Interviewer: Which surface of the target does the binder cover?

Designer: A helical stretch with both nonpolar and charged side chains, plus the neighboring strands and loops. The target is a DUF59 domain-containing protein from Sphingomonadales, and the binder is a nanobody. All the structures and binding outcomes we discuss come from computation, not measurement.

Interviewer: The target's sequence is: MGGAEAAANPIAGQISAPAKNATVSDELARITKAVAALCPDDAEIGFEYDGKLRINIDLRKLEDLVKVEILLPGMCGGIFSDAQRGMVENRPFLHRLTALVDR

The starting nanobody is: QVQLVESGGGLVQAGGSLRLSCAASGFTSDDVIYHWYRQAPGKEREWVAAIAVLGGYTHYADSVKGRFTISRDNAKNTVYLQMNSLKPEDTAVYYCNVKAYDENYTSENYWGQGTQVTVSS

Predicted complex (target, then binder):
């Protein structure tokens, strides 16, 4: 409960800044939340950009990766393509699912 | 060598049913995911349904959920798409896709030739 008391004042954190043009950051947060809802709590979700945006979803069990992989084509209005699996360097206990994110 | 044989397409009246088959042979990994896709003339290819051999998970596009059922015959490496309550908008060429993984997560994708489904009013 301790930290929650500070968060119970919803107006105190209000900043008079103009509406942020942080549309990309807000979009990535929404994508992350939607994907995380399908994953165990210890999943690690991130994004990489090298001219195209990719989501990385790192999971500890192969069956969890398979579940996410099968659900991905229908998620978020169909923005994911080119799903691939990979290994995570220096973390062999993780199974990586990656996909292009079409914005 | 992997082979995919699709069958079961045809002409059916609206409200009718068809069962598509995708027989796959030549791979031995249990880490295999079957997909059905469809493509109507002039439109982009659309994902329809999937079934994973590991875990038995299934998933469907919203447009077919409740009407289509994907299933697998373990003994024959054959995946079926049971399509009920067919509508004219289900008219398309249906493609089976098989994605198979090795132990290093190198994947091979195999596509069938497509089978035509035509739903008349």
């Amino acid at each position: 409960m301790g930290g929650a008391e500070a968060a119970a004042n919803p107006i105190a954190g209000q900043i008079s800044a103009p509406a942020k043009n942080a549309t990309v950051s807000d979009e990535l947060a929404r994508i992350t939340k939607a994907v995380a809802a399908l994953c165990p709590d210890d999943a690690e979700i991130g994004f990489e950009y090298d001219g195209k945006l990719r989501i990385n979803i790192d999971l500890r069990k192969l069956e969890d990766l398979v579940k996410v992989e099968i659900l991905l084509p229908g998620m978020c209005g169909g923005i994911f393509s080119d799903a691939q699996r990979g290994m995570v360097e220096n973390r062999p206990f993780l199974h990586r699912l990656t996909a292009l994110v079409d914005r | 060598q992997v082979q995919l044989v699709e069958s079961g397409g045809g002409l059916v009246q609206a409200g009718g049913s068809l069962r598509l088959s995708c027989a796959a042979s030549g791979f031995t990994s249990d880490d295999v995911i079957y997909h059905w896709y469809r493509q109507a003339p002039g439109k982009e290819r659309e994902w329809v349904a999937a079934i994973a051999v590991l875990g038995g998970y299934t998933h469907y596009a919203d447009s077919v959920k409740g009407r289509f059922t994907i299933s697998r015959d373990n003994a024959k490496n054959t995946v079926y798409l049971q399509m009920n309550s067919l509508k004219p908008e289900d008219t398309a060429v249906y493609y089976c896709n098989v994605k198979a993984y090795d132990e290093n997560y190198t994947s091979e994708n195999y596509w069938g030739q497509g089978t035509q489904v035509t739903v008349s009013s």

Numbering runs sequentially along each chain, without an antibody scheme. What happens with proline in place of the binder's Thr58?

Designer: Thr58, in CDR2, only grazes the target's Ile70. Predicted binding is sharply reduced, and the mutant has no reliable pose. Proline may distort the backbone between the binder's Tyr57 and His59, which both rest on the helix.

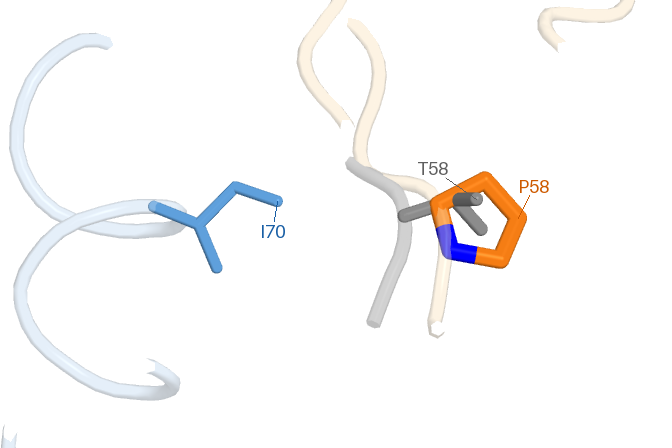
Proline (orange) in place of Thr58 (gray) near the target's Ile70 (blue), with the mutant overlaid on the earlier pose. Only one of the repeated predictions is pictured each time, with dashes for its possible hydrogen bonds; only those that persist from model to model count as bonds in the text.

Interviewer: And valine in place of Lys99, in CDR3?

Designer: Lys99 hydrogen-bonds to the backbone of the target's Ala83. The mutant is predicted to bind more tightly and becomes the working design. Valine makes no lasting target contact, but the binder's Leu54 picks up Val66, its Tyr105 picks up Met87, and its Ala52 replaces Ala50 against Ile70. A compact, uncharged residue may let the surrounding loops settle better.

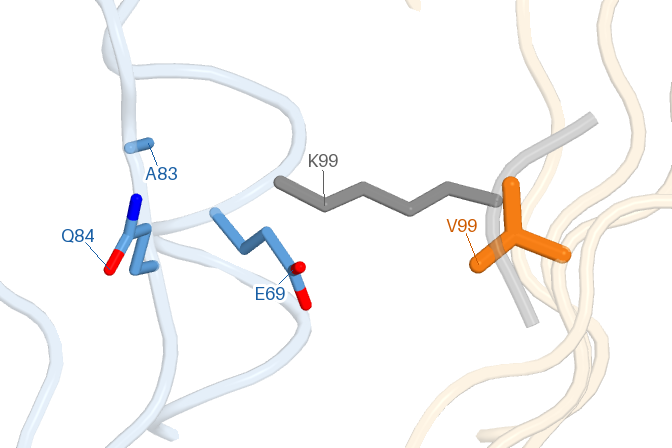
Valine in place of Lys99, with the target's Glu69, Ala83 and Gln84.

Interviewer: What about tryptophan in place of Tyr105?

Designer: This CDR3 tyrosine lies against the target's Leu62, Arg85, Gly86 and Met87 and hydrogen-bonds to His95. The change brings a large predicted loss. Tryptophan finds no steady contact, and the binder's Leu54 leaves Val66. The larger ring probably cannot fit the same site.

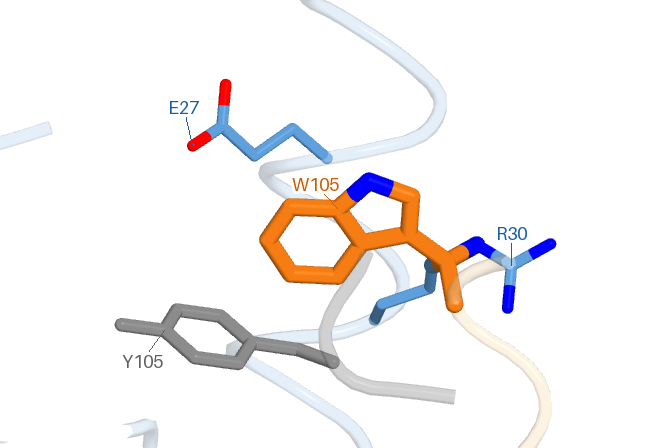
Tryptophan in place of Tyr105, with the target's Glu27 and Arg30 and the old binder overlaid on the new pose.

Interviewer: How does isoleucine fare in place of Tyr57?

Designer: Tyr57, in CDR2, spans the target's Glu63, Lys67 and Ile70. The mutant underperforms in silico. Isoleucine keeps Lys67 and Ile70 but misses Glu63, and the binder's Leu54 loses Val66. The ring's reach along the helix seems to matter.

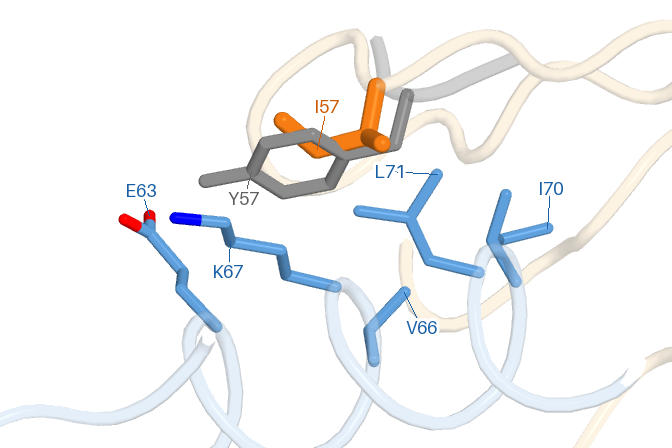
Isoleucine in place of Tyr57, with the target's Glu63, Val66, Lys67, Ile70 and Leu71.

Interviewer: And leucine in place of Ile33?

Designer: Ile33, in CDR1, sits against the target's Glu69 and Ile70. Predicted binding is reduced. Leucine touches the same residues, so the contacts don't explain it; isoleucine's branching near the backbone may simply fit better.

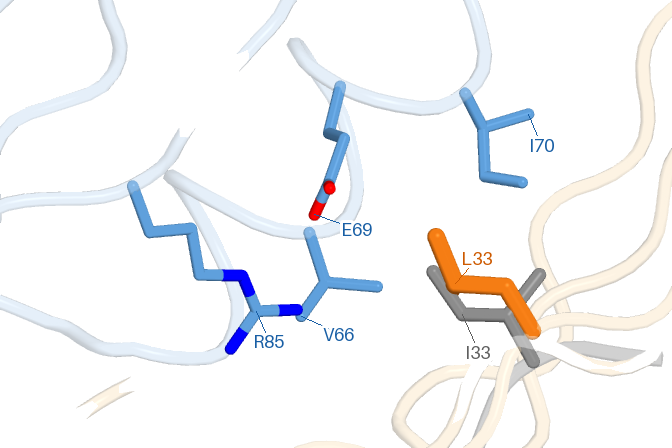
Leucine in place of Ile33, with the target's Val66, Glu69, Ile70 and Arg85.

Interviewer: What does leucine do in place of Tyr101?

Designer: Tyr101, in CDR3, hydrogen-bonds to the target's Glu69 and leans on Arg85. The change is predicted to weaken binding greatly, leaving no trustworthy pose. Leucine has neither a hydroxyl for the carboxylate nor a flat ring for the arginine, and either could matter.

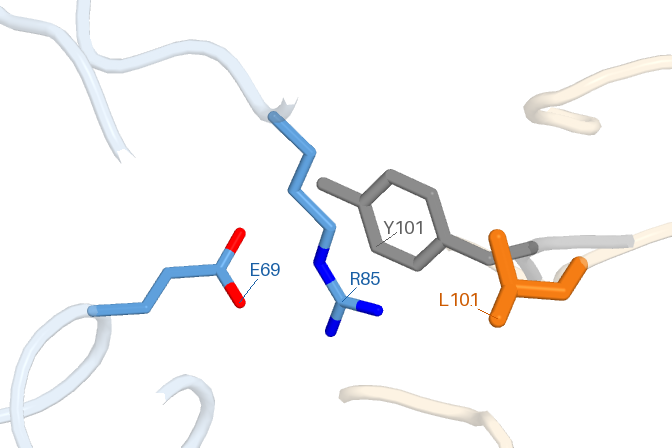
Leucine in place of Tyr101, overlaid on the earlier pose, with the target's Glu69 and Arg85.

Interviewer: Suppose proline goes in place of Tyr57?

Designer: That removes the ring lying over the target's Glu63, Lys67 and Ile70. The predicted loss is large, and the binder's placement becomes uncertain. Proline offers little reach and may also strain the CDR2 backbone.

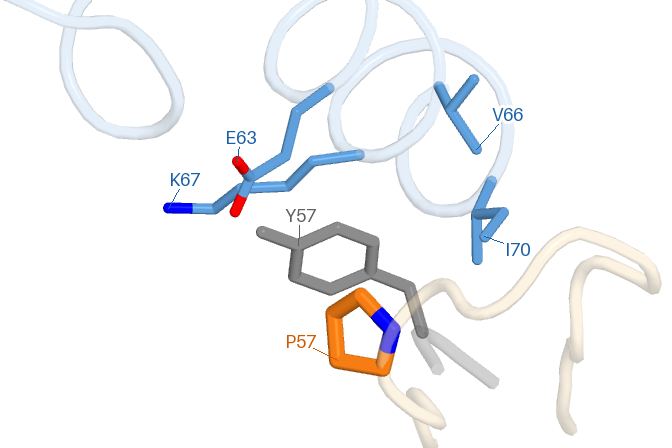
Proline in place of Tyr57, with the target's Glu63, Val66, Lys67 and Ile70.

Interviewer: And serine in place of Tyr57?

Designer: The same tyrosine contacts are at stake. This mutant is predicted to bind far more weakly, again without a dependable pose. Serine has a hydroxyl, but it is presumably too short to cover the helix.

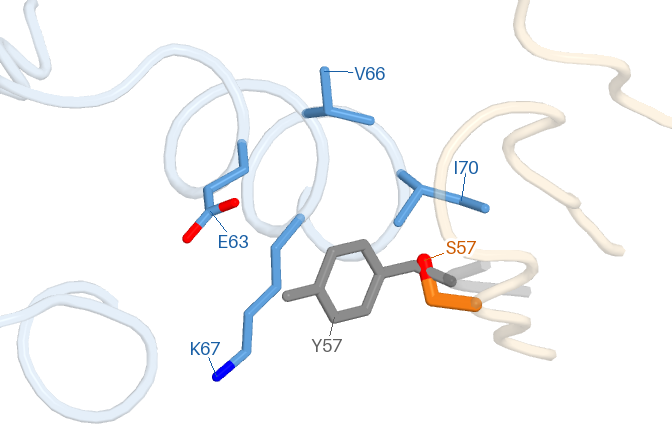
Serine in place of Tyr57, with the target's Glu63, Val66, Lys67 and Ile70.

Interviewer: What about glycine in place of Ala50?

Designer: Ala50, in CDR2, now just brushes the target's Ile70. The result is a predicted loss. Glycine stays marginally in touch with Ile70, and the binder's framework Trp47 gains Pro73 and Gly74, but its Leu54 loses Leu62. Removing the methyl group may loosen CDR2.

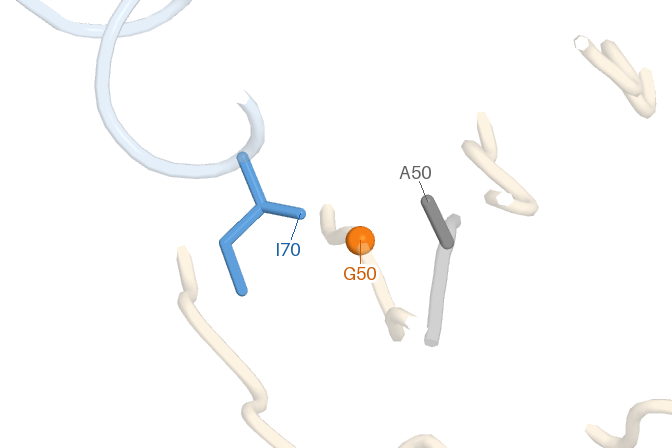
Glycine in place of Ala50, with the target's Ile70.

Interviewer: And serine in place of Ile33?

Designer: The isoleucine rests on the target's Glu69 and Ile70. The mutant is predicted to bind more weakly. Serine loses Glu69 and hardly reaches Ile70, probably leaving a gap where there was nonpolar packing.

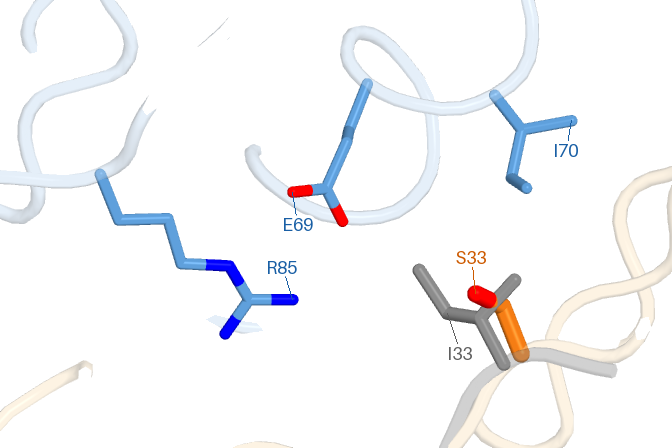
Serine in place of Ile33, with the target's Glu69, Ile70 and Arg85.

Interviewer: How about leucine in place of Tyr57?

Designer: Tyrosine there covers the target's Glu63, Lys67 and Ile70. Predicted binding is greatly reduced. Leucine retains only Lys67 and Ile70, and the binder's Leu54 loses both Leu62 and Val66, although its Trp47 gains Pro73. As with isoleucine, nonpolar bulk apparently cannot stand in for tyrosine.

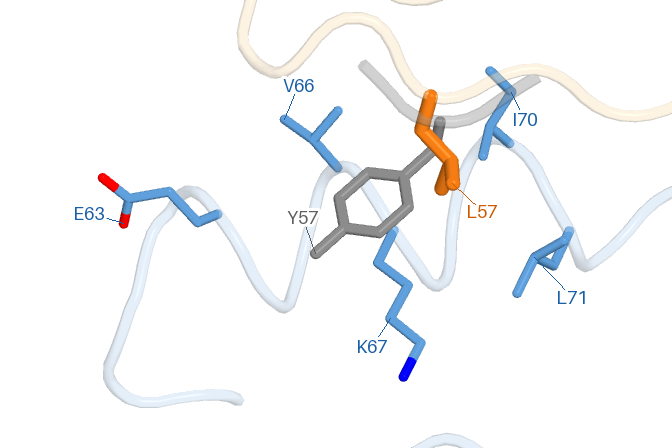
Leucine in place of Tyr57, with the target's Glu63, Val66, Lys67, Ile70 and Leu71.

Interviewer: What happens with arginine in place of Gly55?

Designer: Gly55, in CDR2, has only a glancing contact with the target's Glu63. The mutant underperforms badly in silico and has no convincing pose. Despite the nearby glutamate, a long, charged side chain may suit the adjacent Leu62 and Val66 poorly.

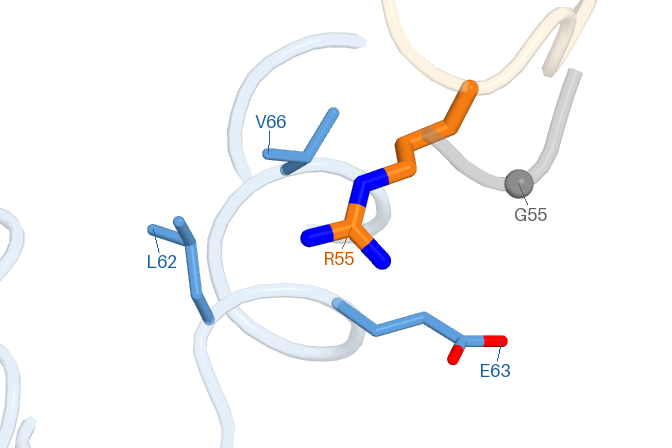
Arginine in place of Gly55, with the target's Leu62, Glu63 and Val66.

Interviewer: And glutamate in place of Tyr101?

Designer: The tyrosine links the target's Glu69 and Arg85. There is a large predicted loss, with no reliable pose. Glutamate could in principle pair with Arg85, but like leucine it lacks the ring, and it may also repel Glu69.

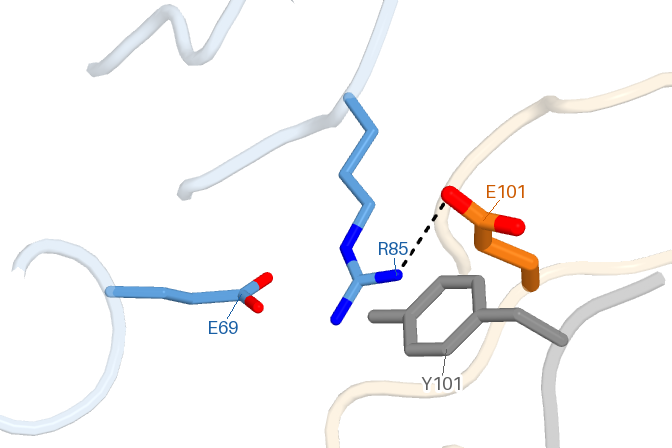
Glutamate in place of Tyr101, with the target's Glu69 and Arg85.

Interviewer: What does tyrosine do in place of Gly55?

Designer: The glycine scarcely meets the target's Glu63. This change is predicted to strengthen binding, and it joins Val99 in the working design. Tyr55 lies against Glu63 and Val66, while the binder's Leu54 gives up Leu62 and Val66. The binder's Trp47 gains Pro73 and Gly74, and Ala50 takes over from Ala52 at Ile70. An uncharged ring probably covers this end of the helix well, though the wider shift may contribute.

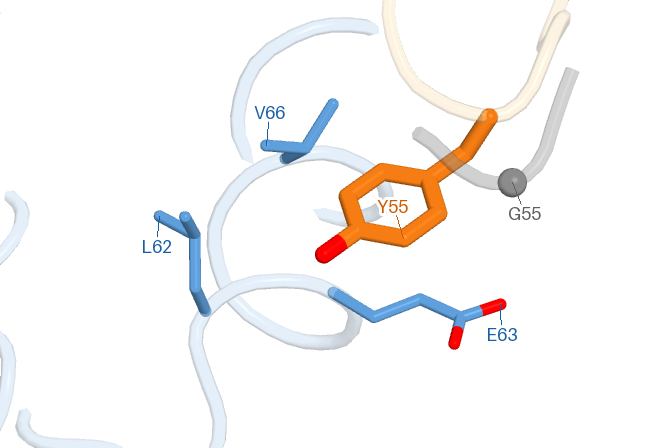
Tyrosine in place of Gly55, with the target's Leu62, Glu63 and Val66.

Interviewer: And glutamine in place of Ser107?

Designer: Ser107, in CDR3, has no consistent contact with the target. The mutant outperforms the working design in silico, so the change is kept. Gln107 hydrogen-bonds to the target's Gln84 and to the backbone of Ala83. Its extra length likely brings a polar group within reach of partners that serine misses.

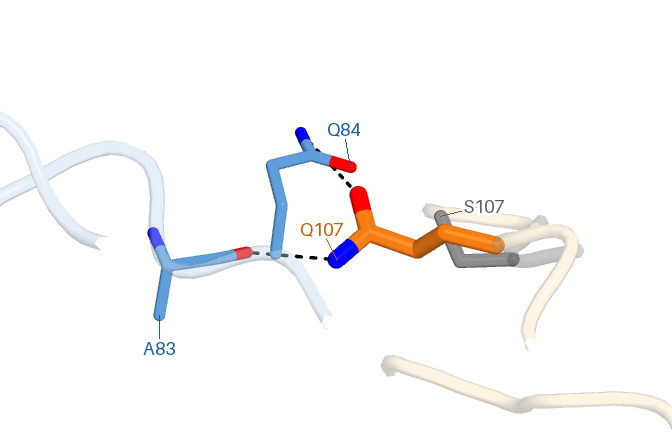
Glutamine in place of Ser107, with the target's Ala83 and Gln84.

Interviewer: How does phenylalanine fare in place of His59?

Designer: His59, in CDR2, rests on the target's Ile70 and Leu71. The mutant is predicted to bind much more weakly. Phenylalanine keeps both and adds Lys67, but the binder's Trp47 comes away from Pro73 and Gly74. The bigger ring may disturb how the neighboring framework sits.

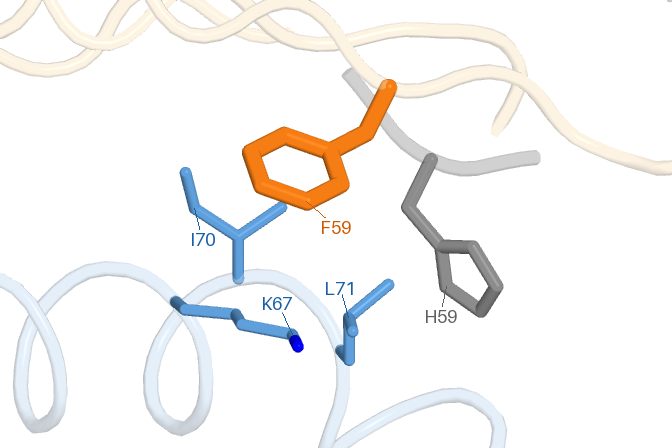
Phenylalanine in place of His59, with the target's Lys67, Ile70 and Leu71.

Interviewer: What about aspartate in place of Tyr105?

Designer: The tyrosine contacts the target's Leu62, Arg85, Gly86, Met87 and His95, hydrogen-bonding to the histidine. Predicted binding is essentially unchanged, and the working design keeps tyrosine. Aspartate touches only Arg85, forming a salt bridge. That charge pairing may offset the lost packing, something tryptophan could not offer.

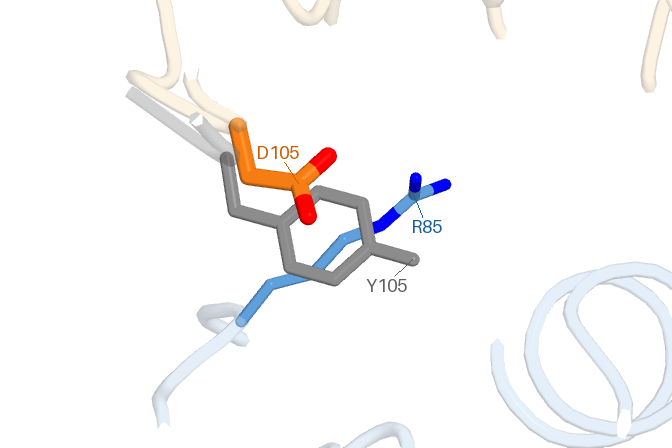
Aspartate in place of Tyr105, with the target's Arg85 and the old binder overlaid on the new pose.

Interviewer: And tryptophan in place of Tyr55?

Designer: In the working design, Tyr55 covers the target's Leu62, Glu63 and Val66. The change is predicted to weaken binding. Tryptophan meets the same residues, so the contacts give no clear reason; its larger ring may fit less neatly.

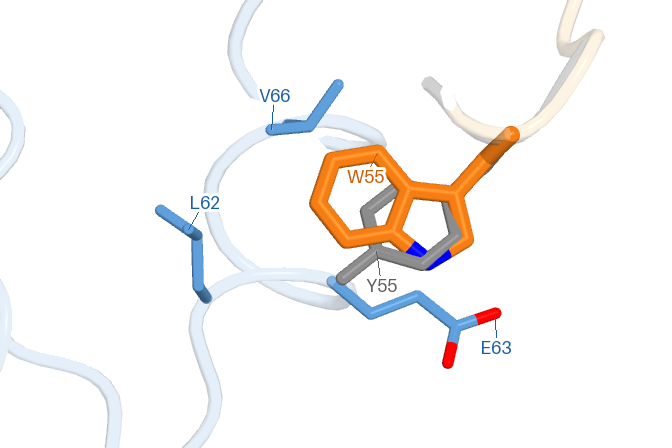
Tryptophan in place of Tyr55, with the target's Leu62, Glu63 and Val66.

Interviewer: What about valine in place of Ala50?

Designer: Ala50 now sits against the target's Ile70. Predicted binding is reduced. Valine keeps that contact, and the binder's Tyr57 adds Val66, so no lost contact accounts for it. Since glycine also underperforms in silico, the space seems sized for a methyl group.

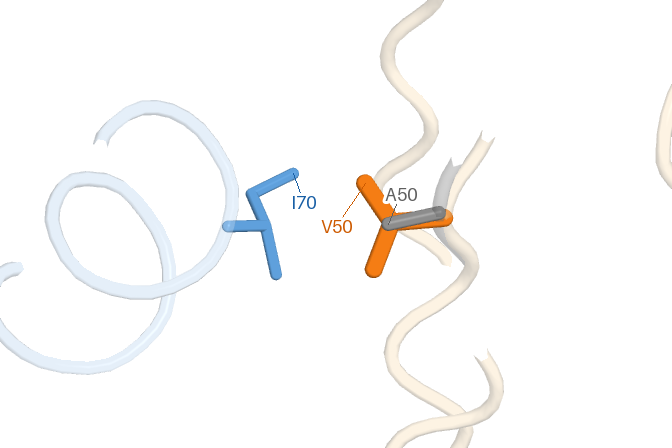
Valine in place of Ala50, with the target's Ile70.

Interviewer: Which design comes out best overall?

Designer: The one with valine in place of Lys99, tyrosine in place of Gly55 and glutamine in place of Ser107. It is predicted to bind far more tightly than the starting nanobody, and its interface is modelled with confidence.

Its sequence is: QVQLVESGGGLVQAGGSLRLSCAASGFTSDDVIYHWYRQAPGKEREWVAAIAVLYGYTHYADSVKGRFTISRDNAKNTVYLQMNSLKPEDTAVYYCNVVAYDENYTQENYWGQGTQVTVSS

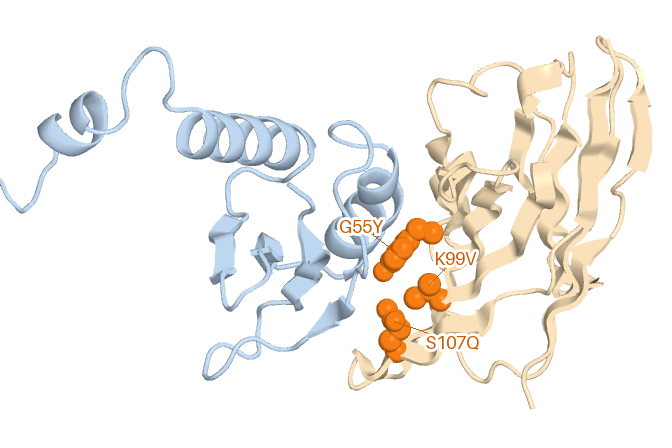
The final complex, with the target pale blue, the binder pale orange and the changed side chains as orange spheres.

Interviewer: So what does this target want from a binder?

Designer: The predictions favor tyrosines along its helix: Tyr55 over Leu62, Glu63 and Val66, and Tyr57 over Glu63, Lys67 and Ile70, with a hydrogen bond to Glu63. Around the target's Glu69 and Ile70, they favor closely matched shapes, namely the binder's Ile33, Ala50 and His59, with Trp47 alongside on Pro73 and Gly74.

Toward the strands, they favor Tyr101 bridging the target's Glu69 and Arg85, and Gln107 hydrogen-bonding to Ala83 and Gln84. The binder's Asp31 keeps its salt bridge to Arg85, though no mutant tests it. Position 105 accepts either tyrosine for broad packing or aspartate for charge pairing, and position 99 does better with valine than lysine, even without a steady contact.

The predictions argue against proline at binder positions 57 and 58, losing the ring at 57 or 101, arginine at 55, and extra bulk from valine at 50, phenylalanine at 59 or tryptophan at 55 or 105.